The target was an ASCH domain-containing protein from Chloroflexota, possibly a single domain of the full protein.

Target sequence: MIEHTGAAALWSEYIATLPADESDKLPEPEVYGFGDSPELADELGALIKQGIKTATADLIWITEYESRPIPKSGDYSIILDGAGDPLCIIQTTDVFIAPYDEVPPEFAYDEGEGDRSLDYWRQAHWRYFGRRCADIGRKPTLTMPVICEHFQLVYRAG

Starting minibinder: VLNLRKTPAEQRRERREDFEDMMAALREEIADIRADGDLSEEEKRAKIERIQRYARRLIREYRGQ

Backbone model:
Amino acid sequence: MIEHTGAAALWSEYIATLPADESDKLPEPEVYGFGDSPELADELGALIKQGIKTATADLIWITEYESRPIPKSGDYSIILDGAGDPLCIIQTTDVFIAPYDEVPPEFAYDEGEGDRSLDYWRQAHWRYFGRRCADIGRKPTLTMPVICEHFQLVYRAG
Amino acid sequence: VLNLRKTPAEQRRERREDFEDMMAALREEIADIRADGDLSEEEKRAKIERIQRYARRLIREYRGQ
């Protein structure tokens, strides 16, 4: 059940665009914003809507701490902007796990951040994962397990 | 209104701080590995060599800018 009223409305709009035989089979979506601040959520959300960002990364340690399942292909997510309003719907297309220091440059490019380089990705995610690790009483390490998720934009708000 | 653009000086300072923070974290990781009673000496050596190799790359990349 989608508790967020605006997200539930966006989901109903998306379902209404699908053939009836497809809409009955959809898994229930997760609802969240990207990043750990309203400003980051707005920046990353804009990149998704522009088609620049088609991937996202998180830590296994965080999903374990928050008791969330690892995303899998076919999962839907309703993405919120920094104000908490629904922005778009994405569908997960691929997931793999890699140590932080083995994340591929192709994945960093698909994340779409900064100049889309692996060097930028490493710098930005060391900062980001460092904050996330501190929140759960852990220290970041070179081999910390990164969930590397690809997705496609399937519906826009608005 | 927040200005999200960074000046060149701010970018250089942020890169230096990130480099220093990461180097400090790598030194701490090595110390933790050395103190870990659950790891064999072979496992410690392998983990430390991985960190040292990454640190050398990080130093080269930082100096090349």

All structures and outcomes below came from computational prediction rather than measurement, and real binding may differ.

## Round 1: I59V

The first mutation, I59V, shortened an isoleucine in the binder's second helix by one carbon. The starting design could not be placed reliably on the target, so Ile59 had no known partner.

The variant ranked about the same, and the starting design remained the baseline, the best design so far. With Val59 the placement was still uncertain, which left no contacts to interpret.

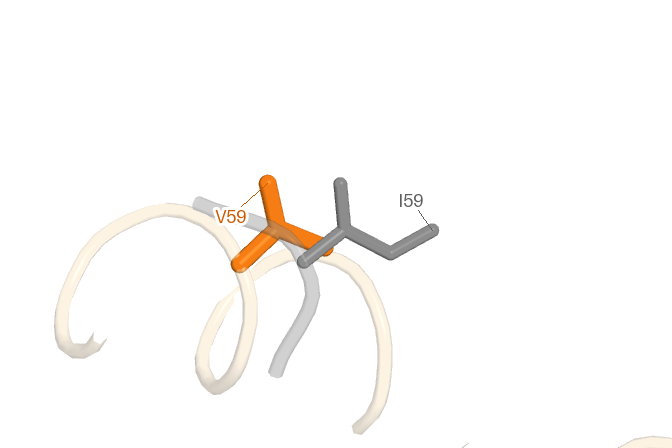
I59V is shown with no target residue near enough to draw; close-ups use gray for the old side chain, orange for the new one and blue for target residues. In every panel, a dashed line is a polar contact in that particular model; a bond that most other predictions lack is treated as absent in the text.

## Round 2: E61N

E61N exchanged a negatively charged glutamate in the second helix for a shorter, neutral asparagine. Glu61 had no contacts that could be trusted.

Predicted affinity was essentially unchanged, and the mutation was not kept. Asn61 did form a hydrogen bond with the target's Asp119. An amide can donate such a bond to a carboxylate, whereas another carboxylate would be repelled, but this sensible pairing brought no overall gain.

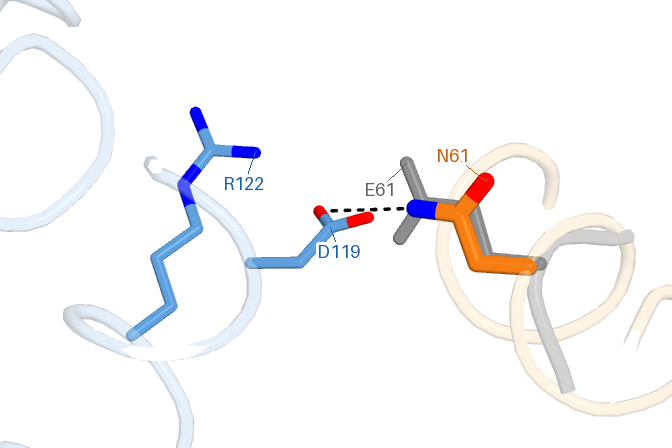
E61N is shown with the target's Asp119 and Arg122.

## Round 3: E14K/R15F

E14K/R15F reversed one charge in the binder's first helix and replaced the neighboring charge with an aromatic ring. Neither Glu14 nor Arg15 had an established partner in the starting design.

The double mutant was a poorer predicted binder and was dropped. Its position on the target was also unresolved, so contacts could not explain the decline, and neither mutation could be blamed individually.

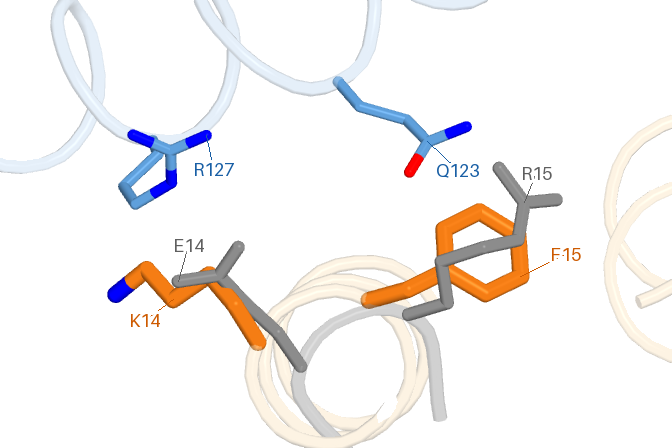
E14K/R15F is shown with the target's Gln123 and Arg127.

## Round 4: D18G

D18G removed the acidic side chain of Asp18 in the first helix. With the baseline's binding mode still undefined, what Asp18 touched was unknown.

This variant ranked worse and was set aside. No dependable complex emerged with Gly18 either. Glycine generally makes a helix less stable, and a charge was lost too, but nothing showed whether either effect mattered here.

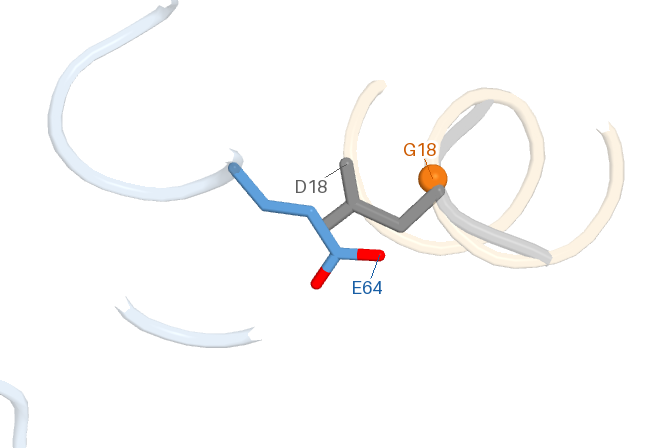
D18G is shown with the target's Glu64, with the old binder overlaid on the new pose.

## Round 5: A25G

A25G took the methyl group off Ala25, further along the first helix. This residue also had no assignable contacts.

The result was expected to be a stronger binder, and it became the baseline. The binder now had an interpretable position on the target, with Gly25 just grazing the target's Trp126. So faint a contact was unlikely to supply much attraction. More plausibly, removing the methyl made room for the bulky indole ring and let the helix settle against the target, a benefit that could outweigh glycine's usual cost in a helix.

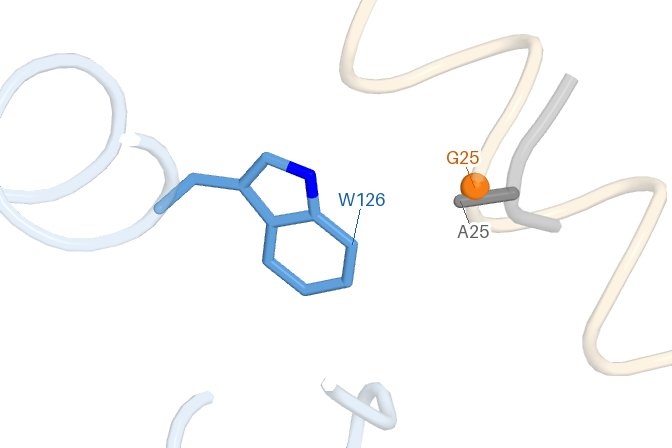
A25G is shown with the target's Trp126.

## Round 6: Y54F

Y54F removed the hydroxyl from Tyr54 in the second helix. The tyrosine lay against the target's Asp101 and Leu142, both in loops, and Arg122, in a helix.

Predicted affinity was much higher, and Phe54 joined Gly25 in the baseline. The phenylalanine touched the same residues, so a change of partners did not explain the gain. One inference was that the ring suited this site while the hydroxyl was a burden. Even charged residues offer nonpolar surface along their carbon chains, and a hydroxyl enclosed among them gives up its water without necessarily finding a good hydrogen bond in return.

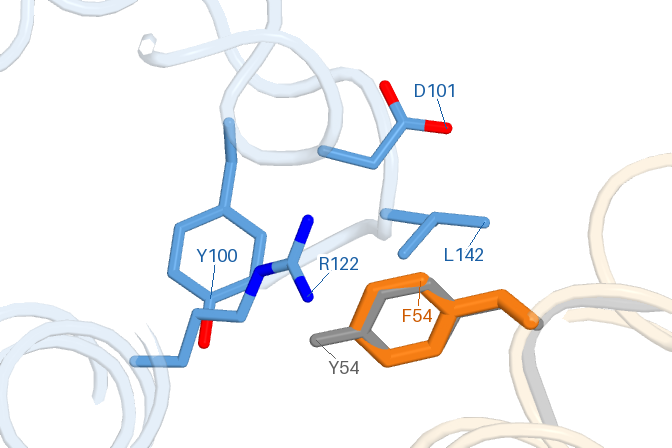
Y54F is shown with the target's Tyr100, Asp101, Arg122 and Leu142.

## Round 7: F54M

F54M put a flexible methionine in place of the ring that rested against the target's Asp101, Arg122 and Leu142.

The variant ranked far worse, and Phe54 stayed. The binder could no longer be positioned with confidence. Since methionine is also hydrophobic, being nonpolar was evidently not enough. The site probably needed the broad, rigid face of a ring, which can lie against both a leucine and an arginine with little loss of side-chain freedom.

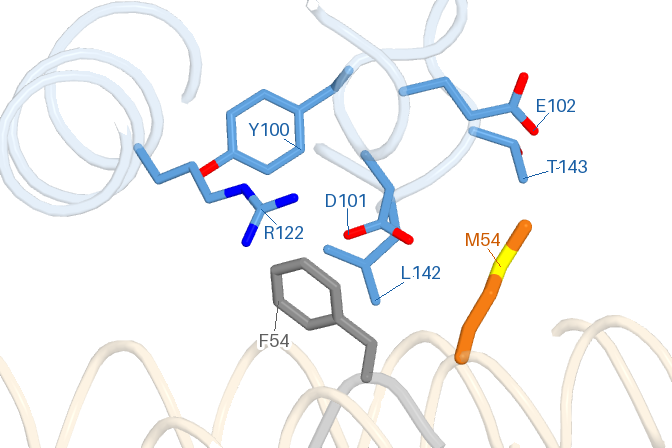
F54M is shown with the target's Tyr100, Asp101, Glu102, Arg122, Leu142 and Thr143.

## Round 8: L2E

L2E introduced a negative charge into the loop at the binder's N-terminus, where Leu2 made no consistent contact with the target.

The ranking hardly moved, so the baseline stood. Glu2 only brushed the target's Glu43. Like charges offer no attraction, but such a marginal encounter on a presumably mobile tail seemed to cost little.

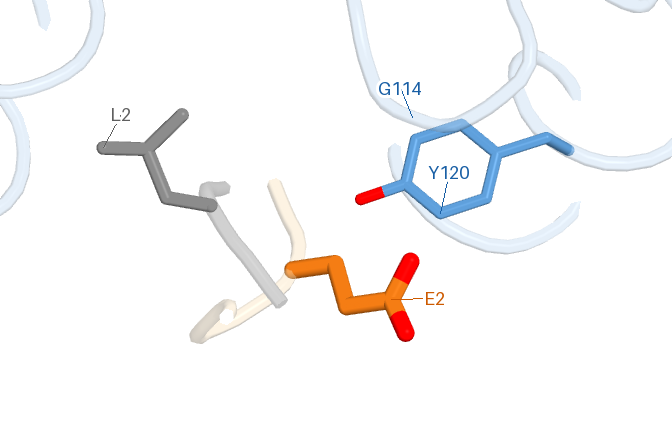
L2E is shown with the target's Gly114 and Tyr120, with the old binder overlaid on the new pose.

## Round 9: L2F

L2F tried a large aromatic side chain at the same position, again replacing a leucine that had no regular partner.

It was predicted to bind about as well as the baseline and was not adopted. Phe2 found no lasting contact either. Aliphatic, acidic and aromatic residues had now performed alike, suggesting that position 2 lay outside the working interface.

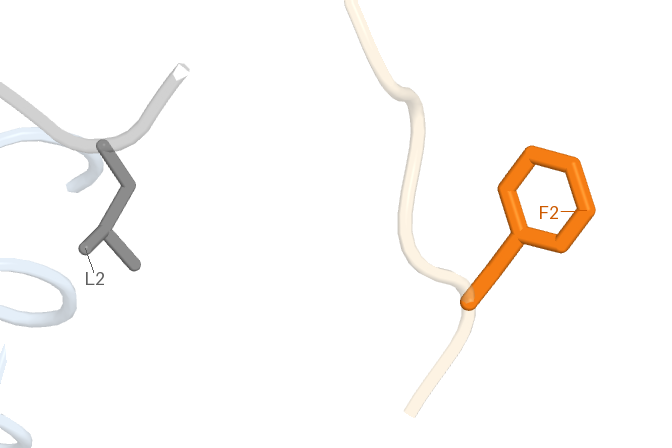
L2F is shown with the old binder overlaid on the new pose and no target residue near enough to draw.

## Round 10: M22L

M22L substituted a branched leucine for Met22 in the first helix. The methionine nestled against Gln123 and Trp126 on a helix of the target.

Predicted affinity stayed about level, and Met22 was retained. Leu22 kept the contact with Trp126 but lost the one with Gln123. Hydrophobic cover for the tryptophan, which both side chains supplied, was probably the more important job.

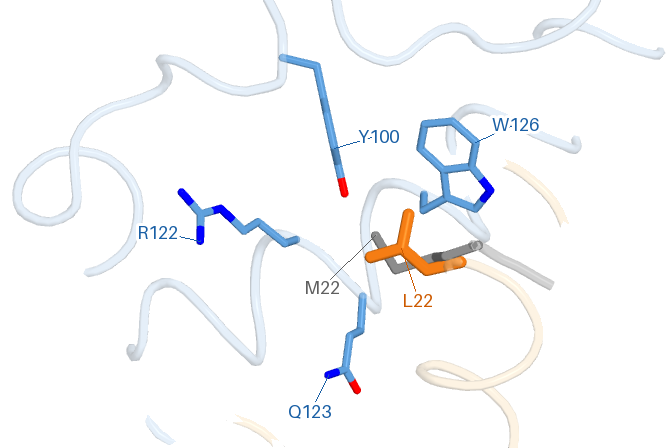
M22L is shown with the target's Tyr100, Arg122, Gln123 and Trp126.

## Round 11: E14P/D32Q

E14P/D32Q replaced two acidic residues in the first helix. Glu14 had formed a salt bridge with the target's Arg127, and Asp32 another with the target's Lys139.

The pair was expected to be a much weaker binder and was discarded. The complex lost its defined arrangement. Both charge pairings had been removed, and proline, which lacks a backbone amide hydrogen, may also have distorted the helix. Because the mutations came together, these possible causes could not be separated.

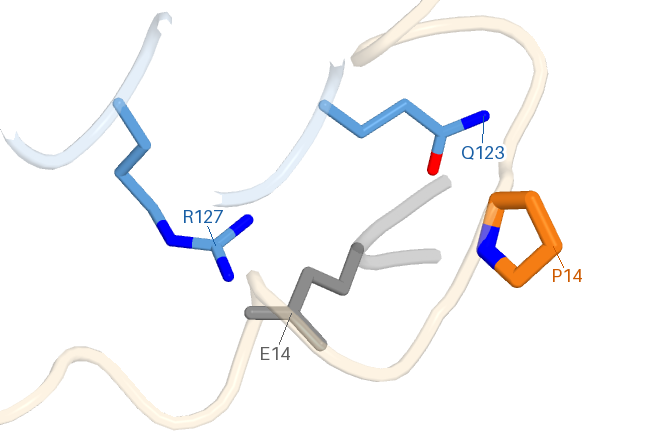
E14P is shown with the target's Gln123 and Arg127, with the variant overlaid on the earlier design's pose.

## Round 12: V1I

V1I added one carbon to the binder's first residue. Val1 made only glancing contact with the target's Glu43.

The two designs ranked roughly level, and Val1 remained. Ile1 had no persistent contact with the target. As at position 2, the identity of the side chain in this tail appeared to matter little.

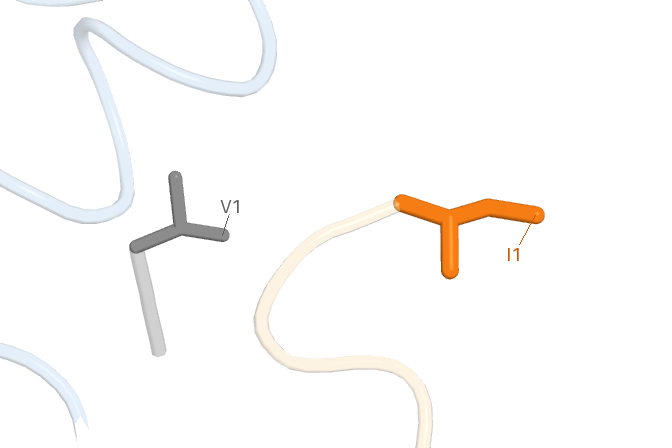
V1I is shown with the old binder overlaid on the new pose and no target residue near enough to draw.

## Round 13: D21I/F54N

D21I/F54N made a charged position in the first helix hydrophobic and an aromatic position in the second helix polar. Asp21 had lightly touched the target's Trp126, while Phe54 sat against Asp101, Arg122 and Leu142.

This was a far poorer predicted binder, and neither mutation was carried forward. No reliable binding mode remained. A small, polar asparagine would be an unlikely substitute for the ring, in keeping with round 7, but Ile21 was never tested alone and might have contributed.

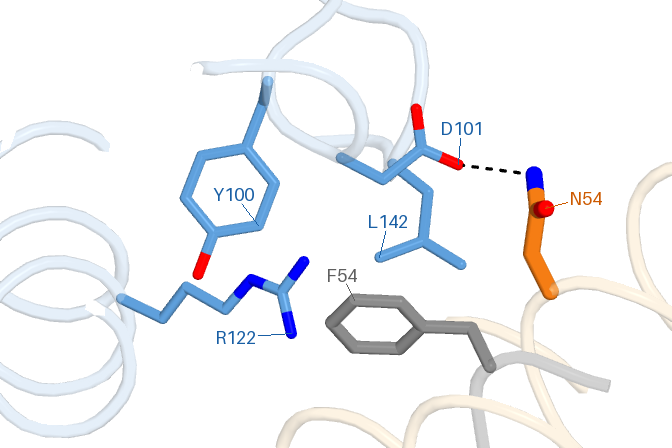
F54N is shown with the target's Tyr100, Asp101, Arg122 and Leu142.

## Round 14: D18G/D21E

D18G/D21E removed one acidic side chain from the first helix and lengthened another about a turn away. Asp18 had lain against the target's Gln123 and formed a salt bridge with Arg127, whereas Asp21 only skimmed Trp126.

The combination was predicted to bind better and became the new baseline. Gly18 kept just a slight touch with Gln123 and Arg127, while Glu21 now lay along Arg127 and took over the salt bridge. The binder's Met22 also gained contact with the target's Tyr100.

The longer glutamate may have reached the arginine from a better angle, while the space opened at position 18 let the helix shift. Neither mutation could be credited alone. D18G had ranked worse in round 4, but on a design without Gly25, Phe54 or Glu21, so its effect may have depended on the surrounding sequence.

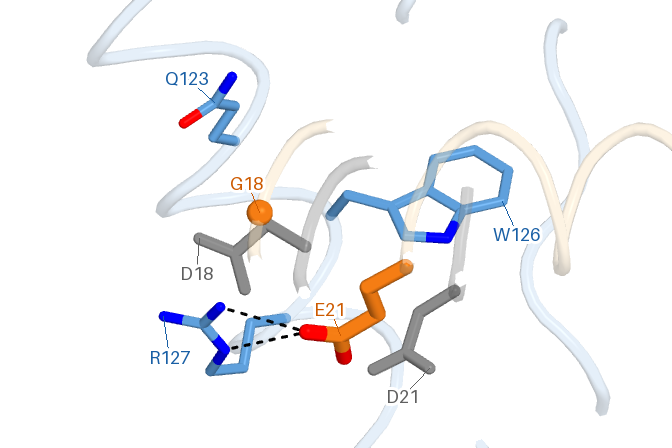
D18G/D21E is shown with the target's Gln123, Trp126 and Arg127.

## Round 15: L26V

L26V shortened Leu26 in the first helix, a side chain that pressed against the target's Leu142.

Predicted affinity was much lower, so Leu26 was kept. Val26 scarcely reached Leu142, and the binder's Glu28 lost its close packing with the target's Lys139. Valine is hydrophobic but shorter, and its branch next to the backbone suits helices less well. It probably left a gap that loosened the fit along this target loop.

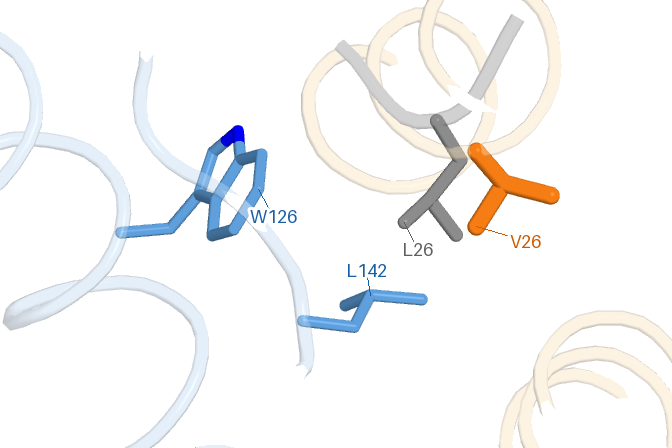
L26V is shown with the target's Trp126 and Leu142.

## Round 16: L26D/E28Y

L26D/E28Y placed an acid and an aromatic residue in the first helix. Leu26 had been in contact with the target's Leu142, and Glu28 had lain alongside Lys139 in a salt bridge.

The variant ranked far worse and was rejected. Its placement on the target became uncertain. Aspartate would put a short, charged group against a nonpolar leucine, and tyrosine could not preserve the salt bridge. The valine result made position 26 a plausible cause, although the two effects were not isolated.

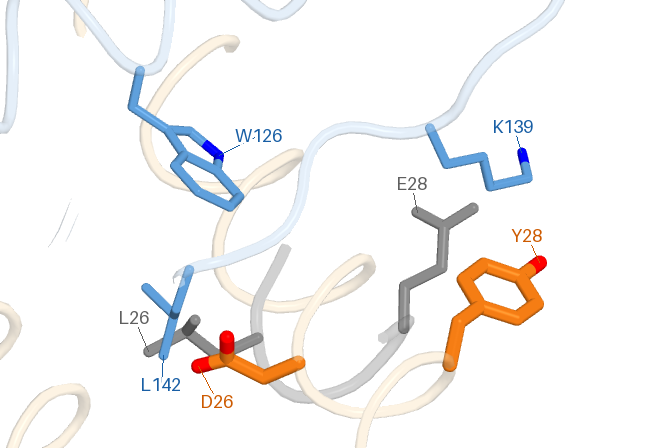
L26D/E28Y is shown with the target's Trp126, Lys139 and Leu142.

## The resulting design

The best design overall came from round 14 and carried D18G/D21E/A25G/Y54F. It ranked far better than the start, and its interface was predicted with confidence.

Final sequence: VLNLRKTPAEQRRERREGFEEMMAGLREEIADIRADGDLSEEEKRAKIERIQRFARRLIREYRGQ

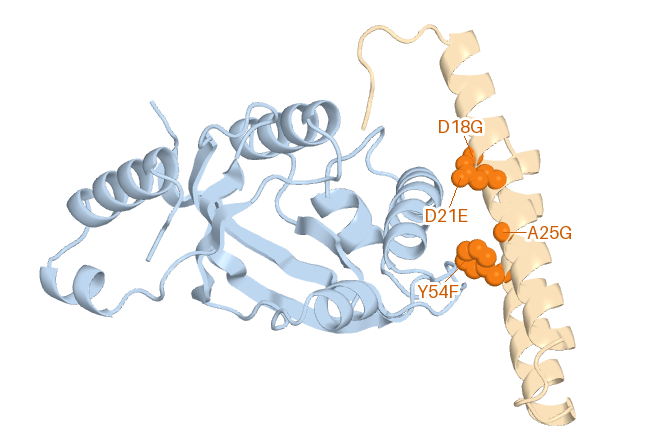
The whole final complex is shown with the target in pale blue, the binder in pale orange and the side chains that differ from the start as orange spheres.

## What the target wanted

The predictions favored a nonpolar center around the target's Leu142, covered by the binder's Leu26, Ile51 and Phe54. Position 54 did best with an aromatic ring lacking a hydroxyl, and position 26 with the reach of leucine. Beside the target's Trp126, they favored glycine at binder position 25 and accepted methionine or leucine at 22.

Complementary charges surrounded this center. The binder's Glu21 paired with the target's Arg127, Glu28 and Asp32 with Lys139, Arg15 with Asp119, and Arg50 with Asp101 and Glu102. Glu29 also hydrogen-bonded to the backbone of the target's Leu142. None of these positions was varied alone, and Glu21 was favored in the company of Gly18. Like charges remained close where the binder's Arg57 met Arg122 and Glu61 met Asp119, although neutralizing Glu61 had not helped the starting design.

Changes at the binder's first two residues offered little. The predictions argued against replacing the ring at 54 with a non-aromatic side chain or shortening Leu26 and, less directly, against putting proline in the first helix or removing the acids that faced the target's Lys139.